The binder covered a largely helical patch on a hemerythrin-like domain-containing protein from Magnetospirillum. A tryptophan and several aliphatic side chains gave this surface a nonpolar middle, with aspartates and a cluster of arginines around it. The binder, a 90-residue miniprotein, met the patch mainly through its first two helices.

Target sequence: MLIVWSQGFDIGHADIDDDHRVVVDIINNLNDSHGDAALVSWALSGLDRYVRRHFAREEALMRAGHYPDLEAHVALHGEFRRQITELRDRWEHKRVPVIEAETLLILAHWWMTHIRHEDPKYVPWVIAPVSVRRLDAA

Starting binder sequence: MDRRYDDFFYRLSRHAERIMGDDEYVNAYRVLNEIRKSDRRVARRLLREFERVVRRSPYADEIAEFLRRLIDGEDESDLERFLRRLERRA

Predicted structure:
Amino acid sequence: MLIVWSQGFDIGHADIDDDHRVVVDIINNLNDSHGDAALVSWALSGLDRYVRRHFAREEALMRAGHYPDLEAHVALHGEFRRQITELRDRWEHKRVPVIEAETLLILAHWWMTHIRHEDPKYVPWVIAPVSVRRLDAA
Amino acid sequence: MDRRYDDFFYRLSRHAERIMGDDEYVNAYRVLNEIRKSDRRVARRLLREFERVVRRSPYADEIAEFLRRLIDGEDESDLERFLRRLERRA
Repeated sequence: MLIVWSQGFDIGHADIDDDHRVVVDIINNLNDSHGDAALVSWALSGLDRYVRRHFAREEALMRAGHYPDLEAHVALHGEFRRQITELRDRWEHKRVPVIEAETLLILAHWWMTHIRHEDPKYVPWVIAPVSVRRLDAA
Repeated sequence: MDRRYDDFFYRLSRHAERIMGDDEYVNAYRVLNEIRKSDRRVARRLLREFERVVRRSPYADEIAEFLRRLIDGEDESDLERFLRRLERRA
């Protein structure tokens, strides 16, 4: 198991937190699937498609909430999606015989850094305060 | 489920990726992976969730029927023949 989930990774949005855990599970499955080409292909398909849908959901939330750093956040998403697409392409076209451990560590590190340090920044714009309408200080 | 079925799960999922819309595929992927990891009793319960998730997809009934037969432990040669028929669709 490459990543161990902790409750400290939750950002406080149930659907997004669930997506984060699912992607962790996929990365762990990919790590556990060495030596089984069908399982590697299956995990890469899941990673590619799940990450794309997950990022689209986050971006929609950030846009609706008017998160001021949306474009920078979208750029981070694009970089990761490109890395996943390239990895899947290399694997499916047999340009690599195995997925290297270093590659898996880079993916895991990026994902955990992103969900722990970048995603919380948009939370105030996406998750409304419980009982008090926010008033701009001006 | 028995590891001997892993290739069947992968091929079914690859077929679903080809014929389903993005949201349906992602939901199907999640449930398929849970079924693979489960014992037969839990897998039968998850099959009902899978049927709900894919009910609007092309060929959904055939995909669900394949899973039912796999979970029920049908012979691998019969499963292979059924899956090849599915893969020829669309």

All structures and binding effects described here were computed, not measured, and however plausible they remain predictions. Each step introduced one or two substitutions into the reference, meaning the best binder so far, which at first was the starting design.

## Step 1: Asn27→Trp

Asn27, on the binder's second helix, formed a hydrogen bond with target Arg53. The Asn27→Trp variant was predicted to bind far less tightly than the reference and was set aside. It could not be placed reliably on the target. The bulky indole probably fitted poorly where a small amide had met the arginine.

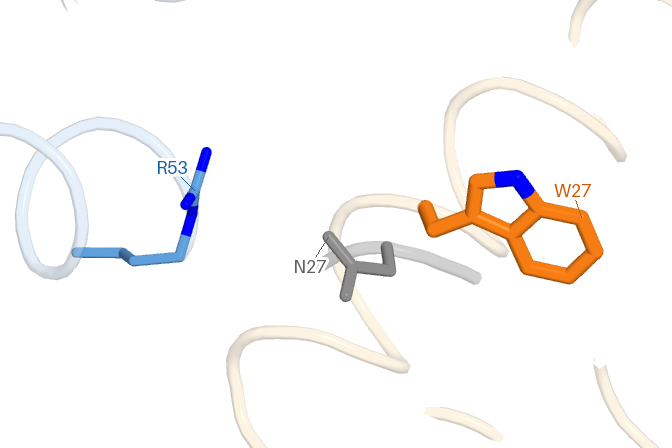
Asn27→Trp beside target Arg53, with the old side chain in gray, the new one in orange and the target in blue. Each close-up shows one of several predicted models, with close polar atoms joined by dashes; some don't hold up in repeat predictions, and the text doesn't count them.

## Step 2: Tyr29→Ile and Arg30→Asn

On the second helix, Tyr29 lay against target Ile26, Trp42 and Gly46, while Arg30 paired with target Asp18 and touched Val22. Replacing them with isoleucine and asparagine greatly weakened predicted affinity, and neither was kept. No dependable binding mode emerged. Loss of the aromatic packing, the salt bridge or both could have been responsible.

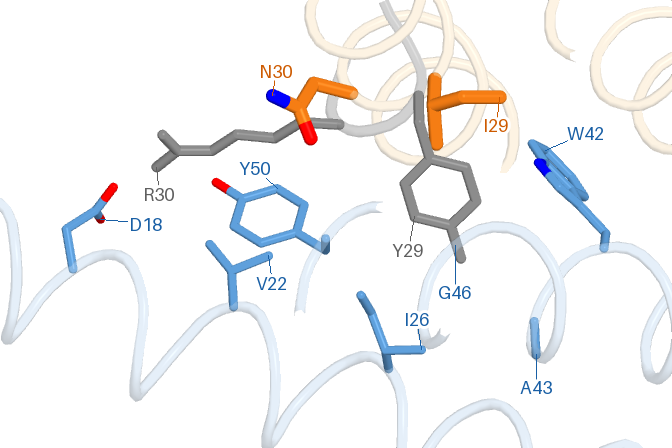
Tyr29→Ile and Arg30→Asn laid onto the reference pose, near target Asp18, Val22, Ile26, Trp42 and Gly46.

## Step 3: Asn33→Glu

Asn33, a turn farther along, only grazed target Asn29 and Trp42. The modelled complex with the glutamate variant was less tight than that of the reference, which stood. Its geometry was uncertain, but a carboxylate may have been costly to strip of water beside the target's indole ring.

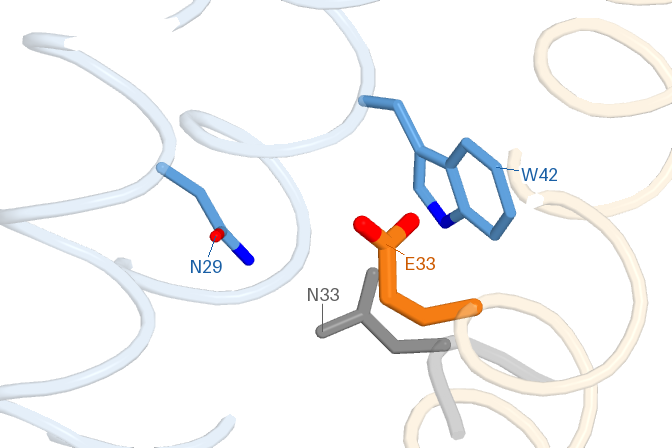
Asn33→Glu with target Asn29 and Trp42.

## Step 4: Glu17→Arg and Tyr25→Arg

Glu17, on the first helix, formed salt bridges with target Arg49 and Arg88. Both it and Tyr25, on the second helix, hydrogen-bonded to target Ser45 and rested against Arg49. After both became arginine, computed affinity was sharply reduced, and the pair was dropped. The new contacts could not be assigned, though repulsion from the target's arginines was a likely cause.

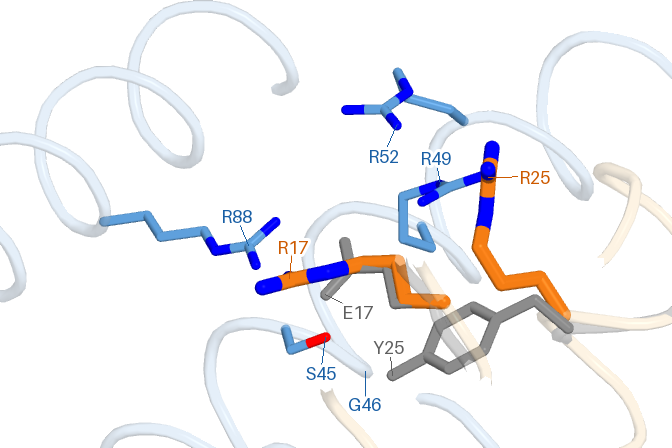
Glu17→Arg and Tyr25→Arg laid onto the reference pose, near target Ser45, Arg49, Arg52 and Arg88.

## Step 5: Arg30→Ala

This substitution cut back to a methyl group the binder side chain that reached target Asp18 and Val22. Predicted binding suffered badly, and the reference was retained. The variant had no well-defined position on the target. Alanine offers neither charge nor reach, so the result suggested that at least one of these mattered here.

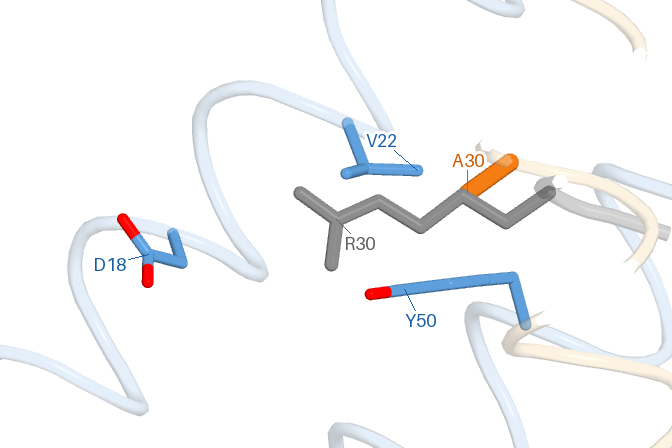
Arg30→Ala with target Asp18, Val22 and Tyr50.

## Step 6: Arg14→His and Asn33→Glu

Glutamate again replaced binder Asn33, at the fringe of target Asn29 and Trp42, while histidine replaced Arg14, a first-helix residue with no persistent target contact. The predicted outcome was a large loss of binding, with no reliable pose, and the variant was discarded. The loss exceeded that for Asn33→Glu alone, hinting at an added cost from Arg14→His that the contacts did not explain.

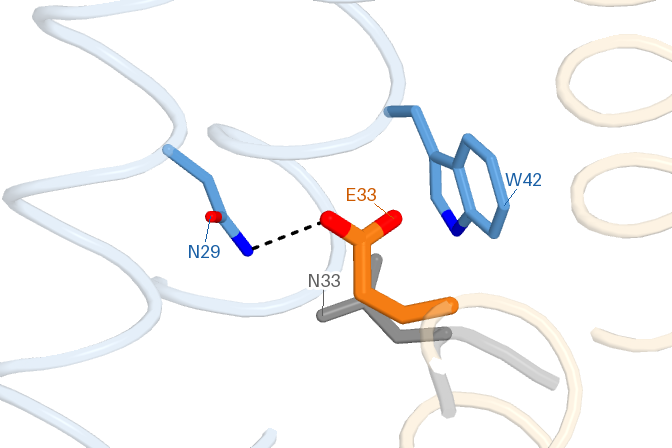
The Asn33→Glu substitution of this pair, with target Asn29 and Trp42.

## Step 7: Glu17→Gly

Glycine removed the side chain through which binder Glu17 engaged target Ser45, Arg49 and Arg88. The variant was expected to bind less tightly than the reference and was not kept. Its placement was unresolved. The missing salt bridges offered one explanation, and glycine's tendency to loosen a helix another.

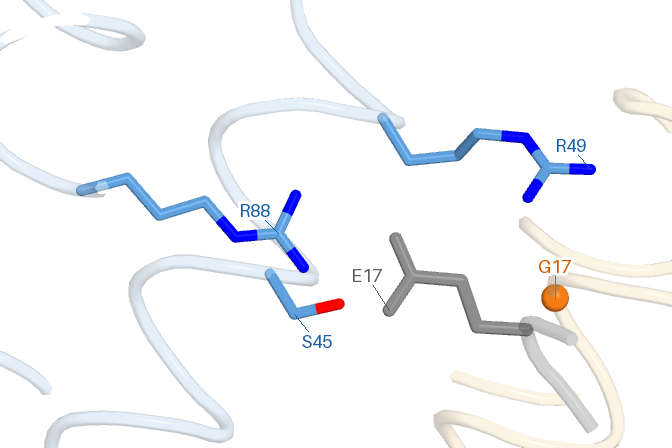
Glu17→Gly with target Ser45, Arg49 and Arg88.

## Step 8: Arg30→Asn

Asparagine, now as a lone substitution, replaced the binder arginine that lay across target Val22 and paired with Asp18. It strongly weakened computed affinity and was rejected. No trustworthy pose was found, but a short, neutral amide apparently could not stand in for a long cation. This change sufficed for a loss like that of step 2, leaving the effect of Tyr29→Ile unknown.

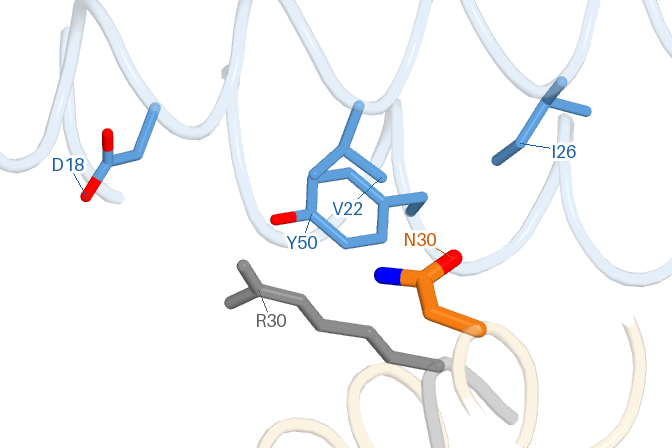
Arg30→Asn with target Asp18, Val22, Ile26 and Tyr50.

## Step 9: Glu17→Ala and Arg36→Lys

Binder Glu17 engaged target Ser45, Arg49 and Arg88, and Arg36, on the second helix, leaned on target Leu39 and Trp42. With alanine and lysine in their places, the complex was predicted to be much weaker, so the reference stayed. Its arrangement was indeterminate. Removal of the carboxylate probably contributed, as in step 7, but the lysine's share could not be separated.

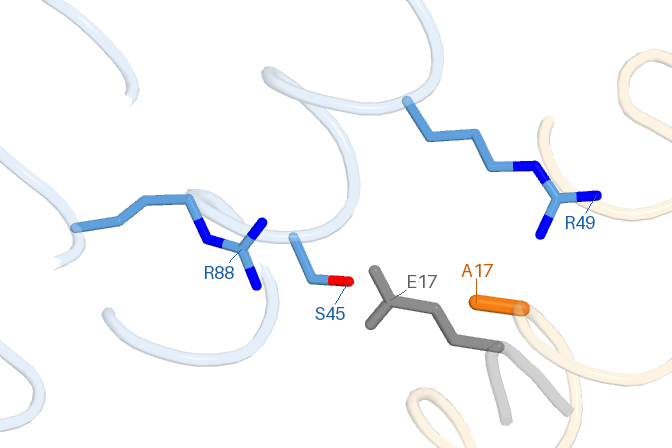
Glu17→Ala with target Ser45, Arg49 and Arg88.

## Step 10: Phe9→Tyr and Arg30→Lys

Phe9, on the first helix, touched target Trp42, and binder Arg30 contacted target Asp18 and Val22. Predicted affinity after the two substitutions was improved, and this variant became the reference.

Tyr9 stayed against the tryptophan, and Lys30 preserved both the salt bridge and the valine contact. Elsewhere, binder Tyr29 gained a hydrogen bond to the backbone of target Trp42, while binder Glu34 came near the like charge of target Asp25. Lysine probably served where alanine and asparagine had not because it remained long and positive, although the gain could not be assigned to either substitution alone.

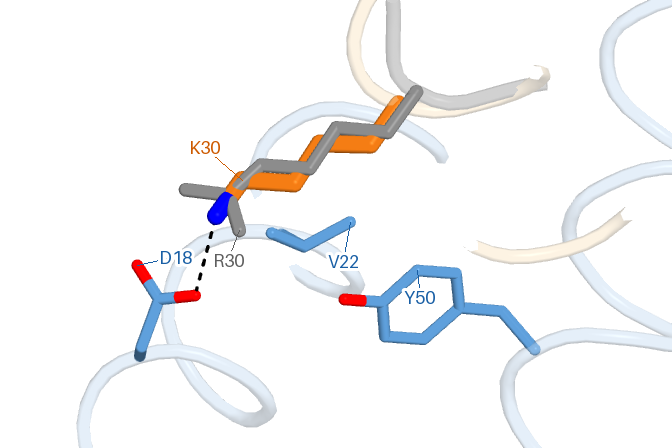
Arg30→Lys with target Asp18, Val22 and Tyr50.

## Step 11: Tyr25→Met

In the new reference, binder Tyr25 rested against target Arg49. With methionine there, modelled binding suffered severely, and tyrosine was retained. The variant gave no credible pose. A flat aromatic ring may have supported the arginine in a way that a flexible thioether could not.

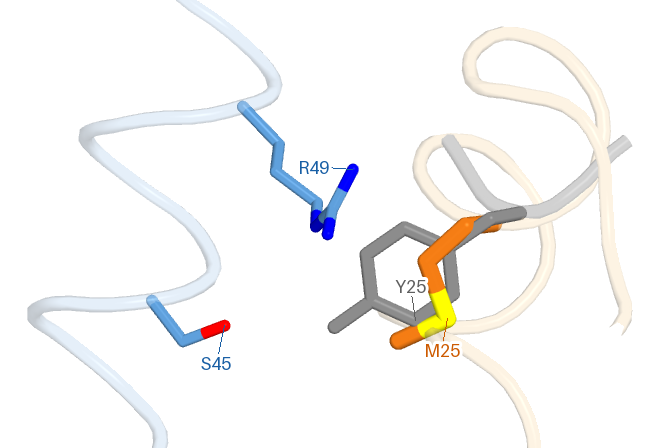
Tyr25→Met with target Ser45 and Arg49.

## Step 12: Asp6→Ala

Asp6, on the first helix, touched target Leu39 and sat close to target Asp36. The computed outcome of Asp6→Ala was a gain in binding, and the substitution was carried forward. Alanine kept the leucine contact without setting one negative charge beside another. Relief of that repulsion was the likely benefit, perhaps aided by alanine's preference for helices.

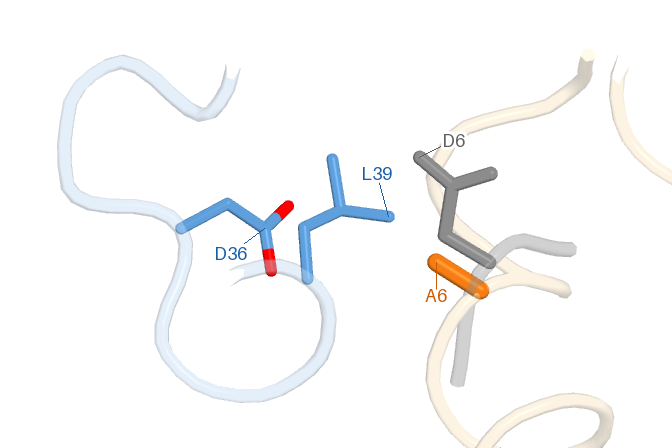
Asp6→Ala with target Asp36 and Leu39.

## Step 13: Glu17→Gln and Arg36→Phe

Binder Glu17 still paired with target Arg49 and Arg88, despite lying near target Asp48, and binder Arg36 touched target Trp42. The variant bearing glutamine and phenylalanine was predicted to bind far less tightly than the reference and was abandoned. Its contacts remained unsettled. Glutamine has glutamate's shape without its charge, so lost ion pairing was again plausible, though the phenylalanine might also have contributed.

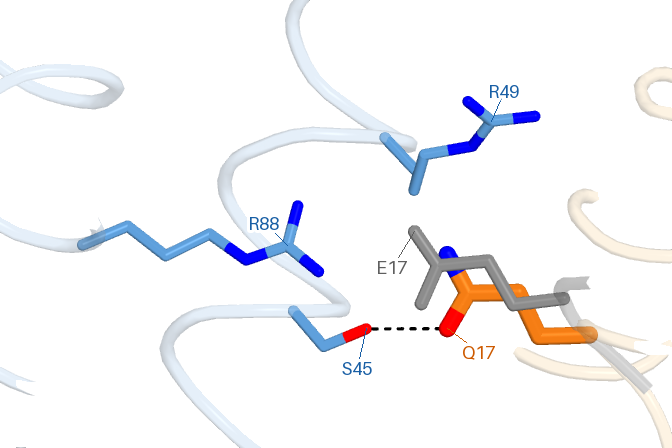
Glu17→Gln with target Ser45, Arg49 and Arg88.

## Step 14: Ser13→Asp

Ser13, on the first helix, sat against target Trp42 and hydrogen-bonded to it. Aspartate greatly weakened predicted affinity and was not adopted. It still touched the tryptophan, but the hydrogen bond was gone. Binder Leu32 also came onto that ring, while binder Ala6 lost contact with target Leu39. A larger, charged group seemed ill suited to this close approach to the indole.

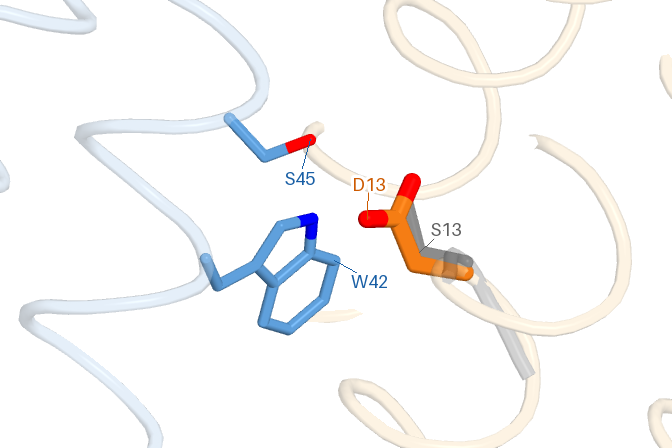
Ser13→Asp with target Trp42 and Ser45.

## Step 15: Arg36→Tyr and Val42→Gly

Binder Arg36 lay against target Trp42, whereas the binder's own Val42, on its third helix, made no lasting contact with the target. The complex carrying tyrosine and glycine was computed to be tighter, and both entered the reference.

Tyr36 touched target Leu39 as well as Trp42. Binder Asn33 settled against the tryptophan too, although binder Lys37 lost a salt bridge with target Asp25. Broader nonpolar packing could explain the gain, but neither substitution was tested alone.

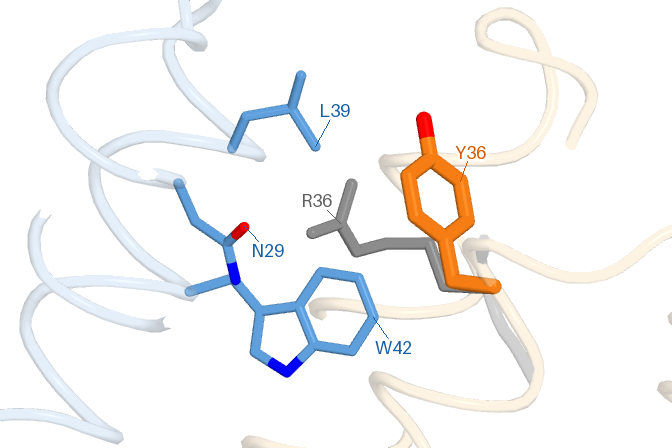
Arg36→Tyr with target Asn29, Leu39 and Trp42.

## Step 16: Tyr25→Leu and Lys30→Ile

Aliphatic residues replaced binder Tyr25, which supported target Arg49, and binder Lys30, which reached target Asp18 and Val22. Predicted binding suffered heavily, and the reference was unchanged. No clear binding mode was obtained. Earlier single substitutions suggested that losing either the ring or the positive charge could have been costly.

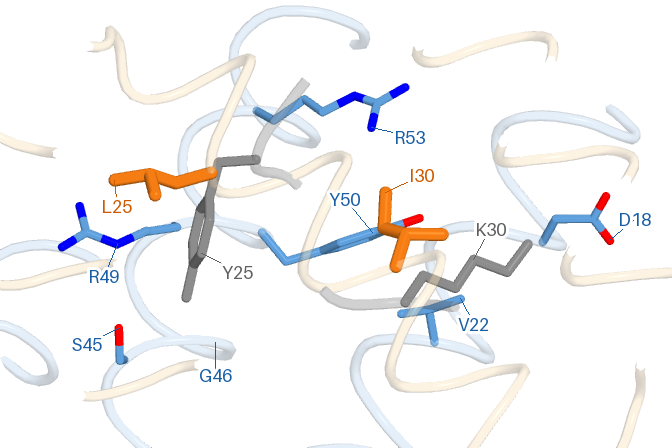
Tyr25→Leu and Lys30→Ile with target Asp18, Val22, Ser45, Arg49 and Tyr50.

## Step 17: Asn33→Leu

Binder Asn33 by now hydrogen-bonded to target Asn29 and lay against Trp42. The predicted outcome of Asn33→Leu was a gain in binding, and leucine was kept. It gave up the hydrogen bond but stayed on the tryptophan. Together with the loss for glutamate, this suggested a preference for a nonpolar side chain.

Other contacts shifted as well. Binder Arg3 and Asp22 came against target Leu39 and Arg53, respectively, and binder Tyr25 gained a hydrogen bond to the backbone of target Ser45. Binder Tyr10, Ser13 and Val26 lost their respective packing against target Ala38, Trp42 and Arg49.

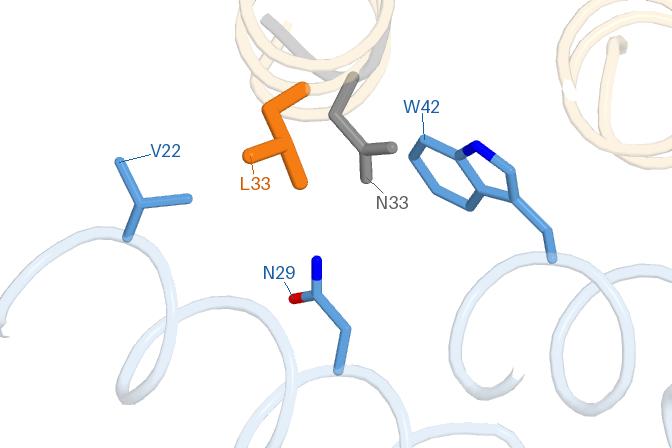
Asn33→Leu with target Val22, Asn29 and Trp42.

## The resulting design and the target's preferences

The best design was that of step 17, which combined Asp6→Ala, Phe9→Tyr, Arg30→Lys, Asn33→Leu, Arg36→Tyr and Val42→Gly. It was predicted to bind far better than the starting design, and its interface was modelled with confidence.

Final binder sequence: MDRRYADFYYRLSRHAERIMGDDEYVNAYKVLLEIYKSDRRGARRLLREFERVVRRSPYADEIAEFLRRLIDGEDESDLERFLRRLERRA

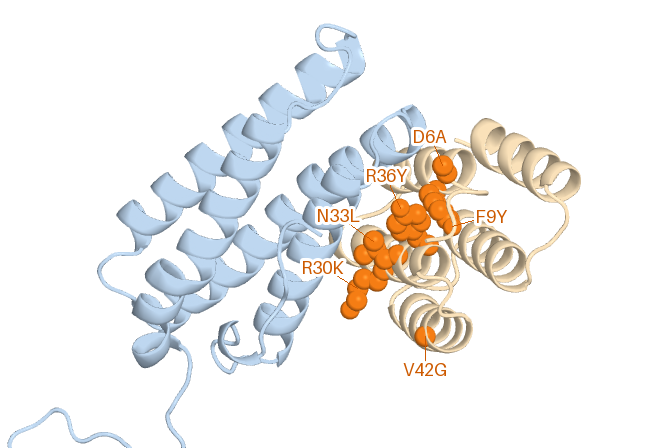
The final complex, with the target in pale blue, the binder in pale orange and the side chains that differ from the start as orange spheres.

The predictions favored a binder that surrounded target Trp42 with aromatic and aliphatic side chains, here Tyr9, Tyr10, Tyr29, Leu32, Leu33 and Tyr36, with a small Ser13 supplying a hydrogen bond. Not all were tested individually, and Tyr10 and Leu32 were never varied. Beside target Leu39 and Asp36, neutral alanine was preferred at binder position 6.

Around this core they favored complementary charge: glutamate at binder position 17 facing target Arg49 and Arg88, and lysine or arginine at position 30 reaching target Asp18. They also favored keeping binder Tyr25 against target Arg49 and Ser45. They disfavored acidic residues at binder positions 6, 13 and 33, tryptophan at 27, loss of the ring at 25, and every variant that removed the charge at 17 or 30.